Scientist: Which surface does this minibinder cover on its target, 3-oxoacyl-[acyl-carrier protein] reductase from Cyanophyceae?

Colleague: A largely hydrophobic stretch of helices and strands, bordered by loops. The binder lays a helix against it and pairs a strand with the target's backbone. All structures and outcomes here come from computation, and none is verified by measurement.

Scientist: The target's sequence is MKILENKVALVTGGTSGIGKTTAIAFSNAGSKVVLSGRREQEGEETADLIRRSGGESLFVRSDVSSEAEVKALIEKTVEQYGRLDCAFNAGIEPPLKPLHEQSVEDFDKLMAINVRGVFLCMKYEIQQMLTQGGGVIVNNSSMGGLIAFPGNSPYHASKHAVMGLTRSAALDYAKQNVRINAVNPGMIDTDMMDRLAHGNPEQITASNEASSSTIRSS

The starting binder, our initial reference, is MLTEKEKEARENAIAYVLFVFSGKPFKSVDDFKKFKGISVINYPIDPDNPDEILPFEVEVPFD

The predicted pose of the binder on its target:
């Protein structure tokens, strides 16, 4: 049996980048895949590729910054495949630009997609999963959600906000069998590890050990 | 565009998501050490102590 056999997976932000490749990988792993995004041609091409390879897929055009469209996306997922087991939520990465040159319009658009969009997706994914007795959500953040790099401060702020949503919701819903996790691609080298530990490799090692063994009531 | 390490990190992020979506339980951070180039946040219920949360926040650098 394939690892995701009999699962229904939703990929938001699935028309390009990590979302597109993730949607294809989920189908290869045996799941039925709903993918969403604003770019209809790219989305339909991905869904067609999955179907021609023998998978089941539905593309739903959706702007994640719109509550009505996110609610409809979850409804269409359930209408088509009967349930929602797994959700992967991805955002956008804008071009580099110095903070003092960032327009308010670009800032607002980024926050609406990367922050409000993830919140809205989680809201309706969780609502559906609670009716089913559980589910799993993974939010795609970035190392820029944990540390910072020059030239992209609004993007880093948006990914830090995703980490805040993830950590808090994970605590809120764990006992209701809704698992909420994040992945942060981009741990490239030891410099990133040093910045996480504020320049102390022993602190990184101790933090990892504490995380792996800690059972705490906060 | 993406460097070879960035491509590998993306592939490992996808592999991590597949592992999490499979619903297979994990017992320690060792289950995640194969996913090089990512950091992950997991807040599972402790299977032996269901009133407790066993959080895993794991950084997995390249070797």
């Amino acid at each position: 049996m394939k690892i995701l056999e009999n699962k229904v997976a939703l990929v938001t932000g699935g028309t390009s980048g990590i979302g597109k490749t993730t949607a294809i990988a989920f189908s290869n792993a045996g799941s039925k895949v709903v993918l969403s995004g604003r770019r209809e041609q790219e989305g339909e091409e991905t869904a067609d590729l999955i179907r021609r390879s023998g998978g089941e897929s539905l593309f739903v055009r959706s702007d994640v910054s719109s509550e009505a469209e996110v609610k409809a996306l979850i409804e269409k997922t359930v209408e088509q495949y009967g349930r929602l087991d797994c959700a992967f939520n991805a955002g956008i990465e804008p071009p580099l630009k110095p903070l003092h040159e960032q327009s308010v319009e670009d800032f607002d658009k980024l926050m609406a997609i990367n922050v409000r969009g993830v919140f809205l997706c989680m809201k309706y994914e969780i609502q559906q999963m609670l009716t089913q007795g559980g589910g799993v959500i993974v939010n795609n953040s970035s190392m820029g959600g944990l540390i910072a790099f020059p030239g992209n401060s609004p993007y880093h702020a948006s990914k830090h906000a995703v980490m805040g949503l993830t950590r808090s919701a994970a605590l809120d819903y764990a006992k209701q069998n809704v698992r909420i996790n994040a992945v942060n691609p981009g741990m490239i080298d030891t410099d990133m590890m040093d910045r996480l530990a504020h320049g102390n490799p022993e602190q990184i090692t101790a933090s990892n050990e504490a995380s792996s063994s800690t059972i705490r009531s906060s | 565009m993406l460097t070879e390490k960035e491509k590998e990190a993306r592939e490992n992020a996808i592999a991590y998501v597949l592992f999490v979506f499979s619903g297979k339980p994990f017992k320690s951070v060792d289950d995640f050490k194969k996913f090089k180039g990512i950091s992950v946040i997991n807040y599972p219920i402790d299977p032996d102590n269901p009133d407790e949360i066993l959080p895993f926040e794991v950084e997995v650098p390249f070797d």

Does editing the binder with p.Val20Ala/p.Tyr43Met/p.Ile45Val/p.Glu57Arg improve predicted binding?

Colleague: No, it worsens it. The variant has no reliable placement. In the reference, Val20 meets target Val138, Tyr43 covers target Ala170 and Leu171, Ile45 meets target Ala174 and Lys175, and Glu57 forms a salt bridge with target Arg167. Smaller side chains and a reversed charge could both hurt.

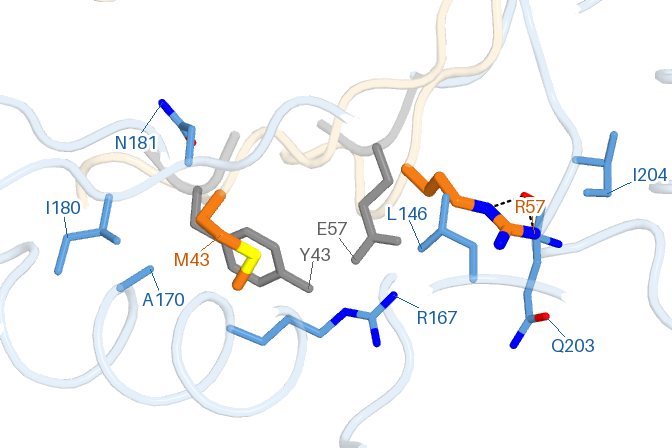
The p.Tyr43Met/p.Glu57Arg edits near target Arg167 and Ala170, with old side chains gray, new ones orange and target residues blue. In every panel, a dashed line is a polar contact in that particular model; the description keeps to bonds found in a majority of the models.

Scientist: Is p.Tyr16Val/p.Tyr43Leu predicted to bind more strongly than the reference, or more weakly?

Colleague: More weakly, again without a dependable pose. The binder's helical Tyr16 normally rests on target Val183. Both edits trade a broad ring for a smaller aliphatic group, which may leave hydrophobic surface uncovered.

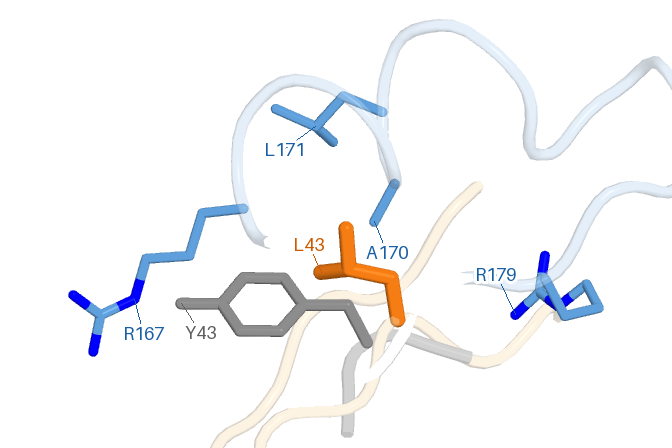
The p.Tyr43Leu edit beside target Arg167, Ala170 and Leu171.

Scientist: Does p.Ser39Tyr/p.Tyr43Met impair modelled binding?

Colleague: Yes, and the binder's position becomes uncertain. Its Ser39 pairs backbone to backbone with target Asn184, where tyrosine may be too bulky. Losing the Tyr43 ring could equally be responsible.

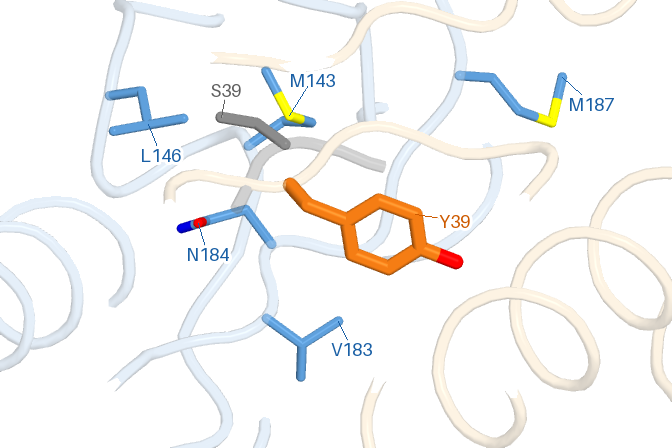
The p.Ser39Tyr edit near target Val183, Asn184 and Met187.

Scientist: Does the next step, p.Glu8Lys/p.Pro44Gln, make a better binder?

Colleague: Yes, a far better one by prediction, and it becomes the reference. Binder position 8 makes no lasting contact either way. Neither does Pro44, but Gln44 lies against target Arg179 and hydrogen-bonds to it. Replacing proline also restores a backbone NH, which may steady the binder's first strand. New hydrogen bonds join binder Tyr16, Ser39 and the Lys24 backbone to target Asn181, Asn184 and Arg179 respectively, while Val20 leaves target Val138. Gln44 is the likelier cause, though it isn't isolated.

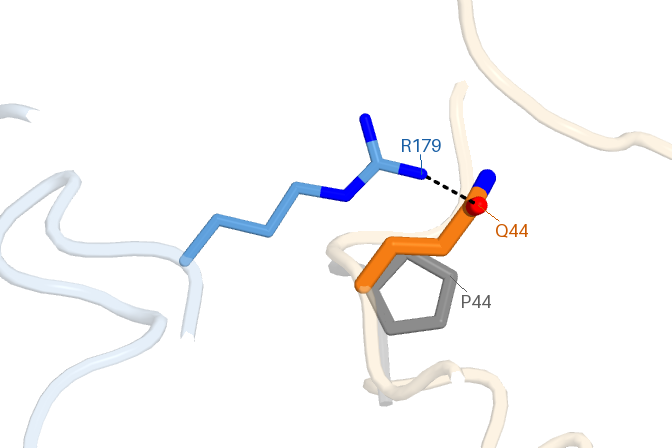
The p.Pro44Gln edit next to target Arg179.

Scientist: Is p.Tyr16Asp/p.Asn42Lys expected to be stronger or weaker?

Colleague: Much weaker, with no trustworthy pose. In the reference, binder Tyr16 and Asn42 both hydrogen-bond to target Asn181, and Asn42 also to target Arg179. Aspartate lacks tyrosine's reach, and lysine would bring positive charge near that arginine.

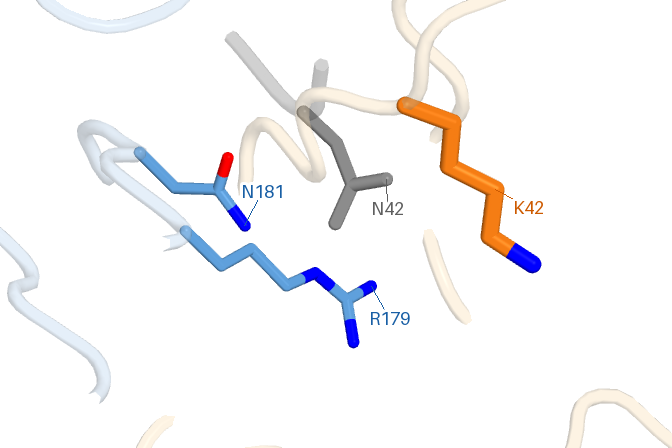
The p.Asn42Lys edit, laid onto the earlier design's pose, by target Arg179 and Asn181.

Scientist: Does p.Ala9Ser/p.Phe19Asp harm predicted binding?

Colleague: No, it improves it, and both edits carry forward. Binder Ala9 only grazes target Gly186, whereas serine's hydroxyl hydrogen-bonds to that residue's backbone. Position 19 has no persistent target contact before or after, so contacts can't explain any contribution from aspartate.

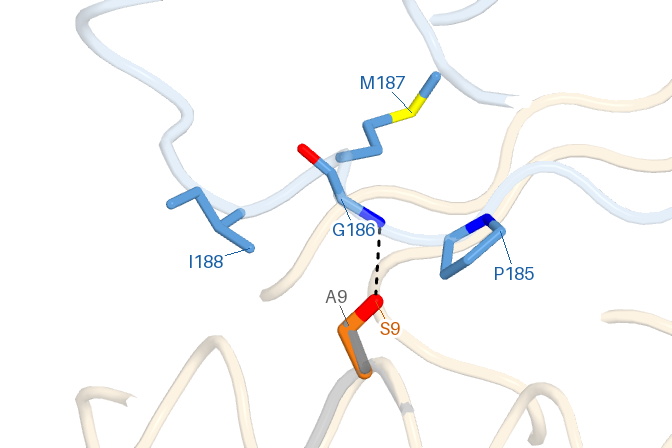
The p.Ala9Ser edit beside target Pro185, Gly186 and Met187.

Scientist: Would p.Glu6Tyr/p.Ile41Leu make it bind better?

Colleague: No, the prediction is about the same, so the reference stays. Binder position 6 moves from target Ile188 to Gly186. Leu41 keeps isoleucine's contacts with target Met163 and Arg167 and adds packing against Ala182, suggesting the site accepts another hydrophobic shape. Meanwhile, binder Gly37 and Ser39 lose hydrogen bonds to target Met187 and Asn184.

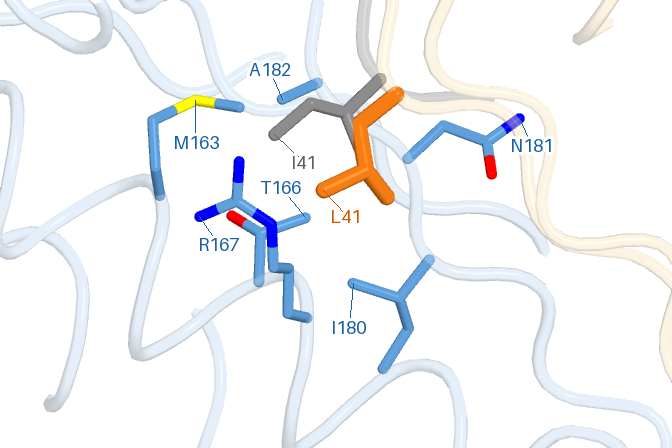
The p.Ile41Leu edit among target Met163, Arg167 and Ala182.

Scientist: And p.Arg10Phe/p.Gly37Asn, stronger or weaker?

Colleague: Far weaker, in the model. Binder Arg10 lies against target Gly17 and Ile18, and phenylalanine shifts to Ile18 and Pro185. Binder Gly37 pairs with the backbones of target Gly186 and Met187, but asparagine keeps only the Gly186 link. The start of that strand may need glycine's flexibility, although the ring could share the blame.

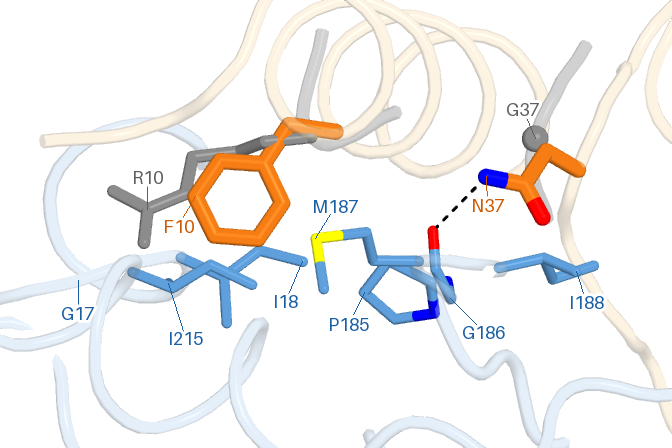
The p.Arg10Phe/p.Gly37Asn edits near target Ile18, Pro185, Gly186 and Met187.

Scientist: Does p.Val17Ala/p.Tyr43Asn/p.Glu57Val/p.Phe62Asp impair binding?

Colleague: Yes, the predicted loss is large. Binder Ala17 keeps target Phe26 and Phe88 but no longer reaches Val138. Asn43 gains hydrogen bonds along the target strand yet loses target Leu171. Val57 meets target Leu146 but gives up the Arg167 salt bridge, and Asp62 hardly reaches target Ile188, which phenylalanine covers. The added hydrogen bonds apparently can't offset these losses.

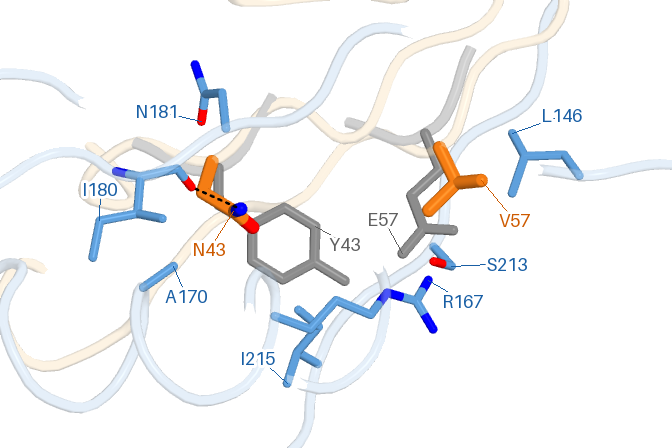
The p.Tyr43Asn/p.Glu57Val edits near target Leu146, Arg167, Ala170 and Ile180.

Scientist: Is the binder any better with p.Ala13Gly/p.Ile41Lys?

Colleague: No, it is predicted to be far worse, and no credible complex emerges. Binder Ala13 just brushes target Ile18, Val183 and Pro185. Glycine removes even that and tends to loosen helices. Lys41 would put a positive charge into a hydrophobic site beside target Arg167. Either could be costly.

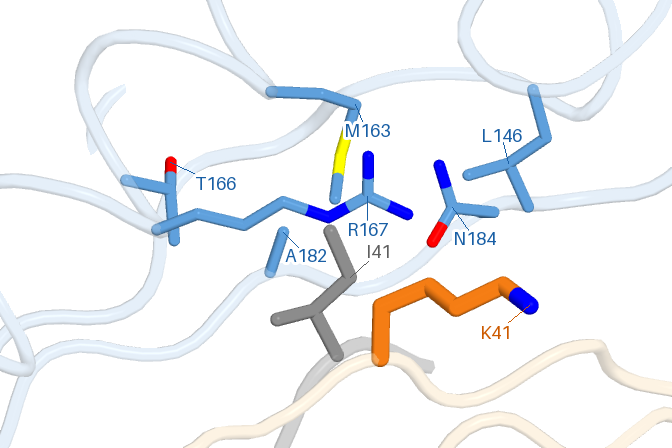
The p.Ile41Lys edit near target Met163, Thr166 and Arg167.

Scientist: Which way does predicted binding move with p.Arg10Tyr/p.Gln44Ala?

Colleague: It weakens. Like phenylalanine, binder Tyr10 meets target Ile18 and Pro185. Ala44 cannot keep glutamine's hydrogen bond to target Arg179, and binder Lys24 and Asn42 lose theirs too, although the Tyr43 backbone gains one. That suggests glutamine offers more than the absence of proline, with Tyr10's share unresolved.

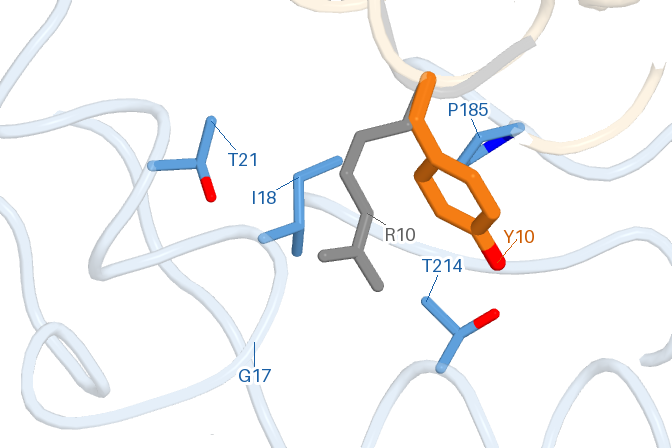
The p.Arg10Tyr edit by target Gly17, Ile18 and Pro185.

Scientist: Does p.Tyr43Trp/p.Ile45Tyr compromise computed binding?

Colleague: Yes, it does. Binder Trp43 still covers target Ala170 and Leu171 and adds Arg167, but loses a backbone hydrogen bond to target Asn181. Tyr45 meets the same target residues as isoleucine, Ala174 and Lys175. The larger rings may strain the strand pairing, though the contacts explain little.

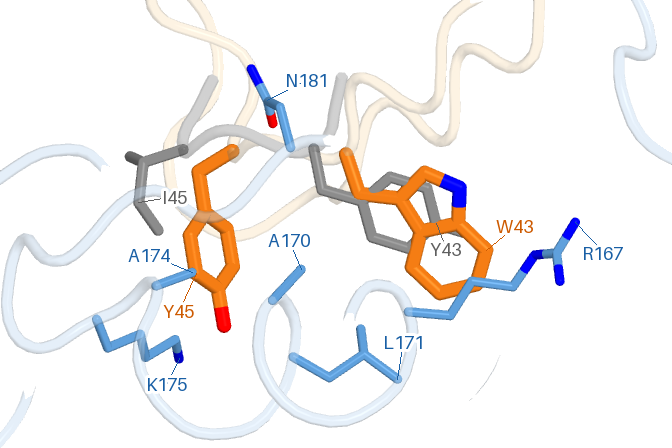
The p.Tyr43Trp/p.Ile45Tyr edits along target Ala170, Leu171, Ala174 and Lys175.

Scientist: Does p.Lys5Thr/p.Val20Trp/p.Tyr43Ala/p.Phe62Tyr make a better binder?

Colleague: No, a much worse one by prediction, with no well-defined placement. In the reference, binder Lys5 and Phe62 touch target Ile188, and Val20 lies against target Arg179. Tryptophan could crowd that spot, while alanine strips away the Tyr43 ring. The effects can't be separated.

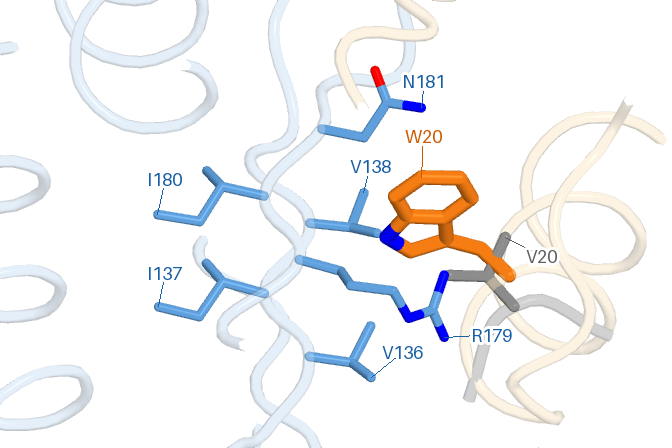
The p.Val20Trp edit near target Val136, Val138 and Arg179.

Scientist: Should p.Lys24Met/p.Ile38Ala bind more strongly or more weakly?

Colleague: More weakly, the model says. Binder Met24, in a loop, keeps the backbone hydrogen bond to target Arg179. Binder Ile38 only skims the target around Pro185, yet with alanine there, neighbouring Gly37 loses its bond to target Met187. Isoleucine favors strands and may help hold this one in shape.

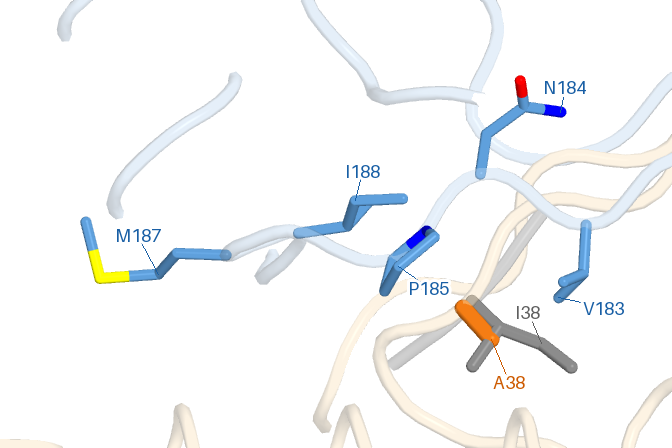
The p.Ile38Ala edit beside target Asn184, Pro185 and Met187.

Scientist: Does p.Ala13Ile/p.Phe21Met/p.Ile41Met/p.Glu59Val impair predicted binding?

Colleague: No, it improves it, and these edits are kept. Binder Ile13 sits firmly against target Ile18, Val183 and Pro185, which alanine only brushes. Met21 occupies phenylalanine's pocket, lined by target Leu4, Phe26, Phe88 and Val138, among others. Met41 extends its packing to target Thr166, Asn181 and Ala182, and position 59 moves from target Met187 to Ile188. The pose shifts, costing binder Ser9 its hydrogen bond and Val17 its contact with target Val138. Fuller hydrophobic packing plausibly outweighs that, but no single edit can take the credit.

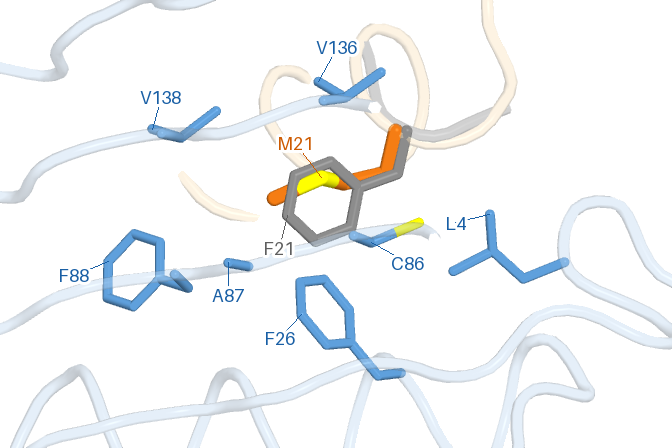
The p.Phe21Met edit among target Leu4, Phe26, Phe88 and Val138.

Scientist: Which design comes out best overall?

Colleague: That one, carrying p.Glu8Lys/p.Ala9Ser/p.Ala13Ile/p.Phe19Asp/p.Phe21Met/p.Ile41Met/p.Pro44Gln/p.Glu59Val. It is predicted to bind far better than the start, with a well-defined interface. Its sequence is MLTEKEKKSRENIIAYVLDVMSGKPFKSVDDFKKFKGISVMNYQIDPDNPDEILPFEVVVPFD

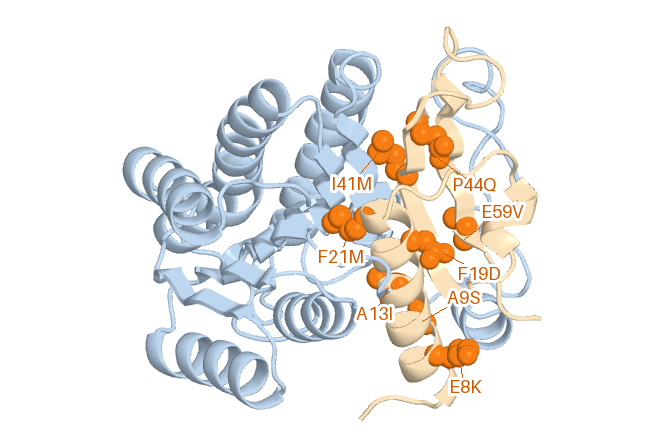
The final complex, with the target pale blue, the binder pale orange and side chains that differ from the start as orange spheres.

Scientist: So what does this target want from a binder?

Colleague: The predictions favor a hydrophobic helix face: isoleucine at binder position 13, valine at 17, leucine at 18, and methionine or phenylalanine at 21. Beside it, they favor a strand paired through Ser39 and position 41, where methionine, isoleucine or leucine fits. Binder Tyr16, Asn42 and Gln44 supply hydrogen bonds to target Asn181 and Arg179. Tyr43 and Ile45 cover the target helix around Leu171 and Ala174, and Glu57 balances target Arg167.

Since edits come in groups, the warnings are less certain. The predictions argue against replacing binder Tyr43, Gly37 or Glu57, against proline at 44, glycine at 13 and rings at 10, and against bulk at 20 and 39 or charge at 16, 41 and 42.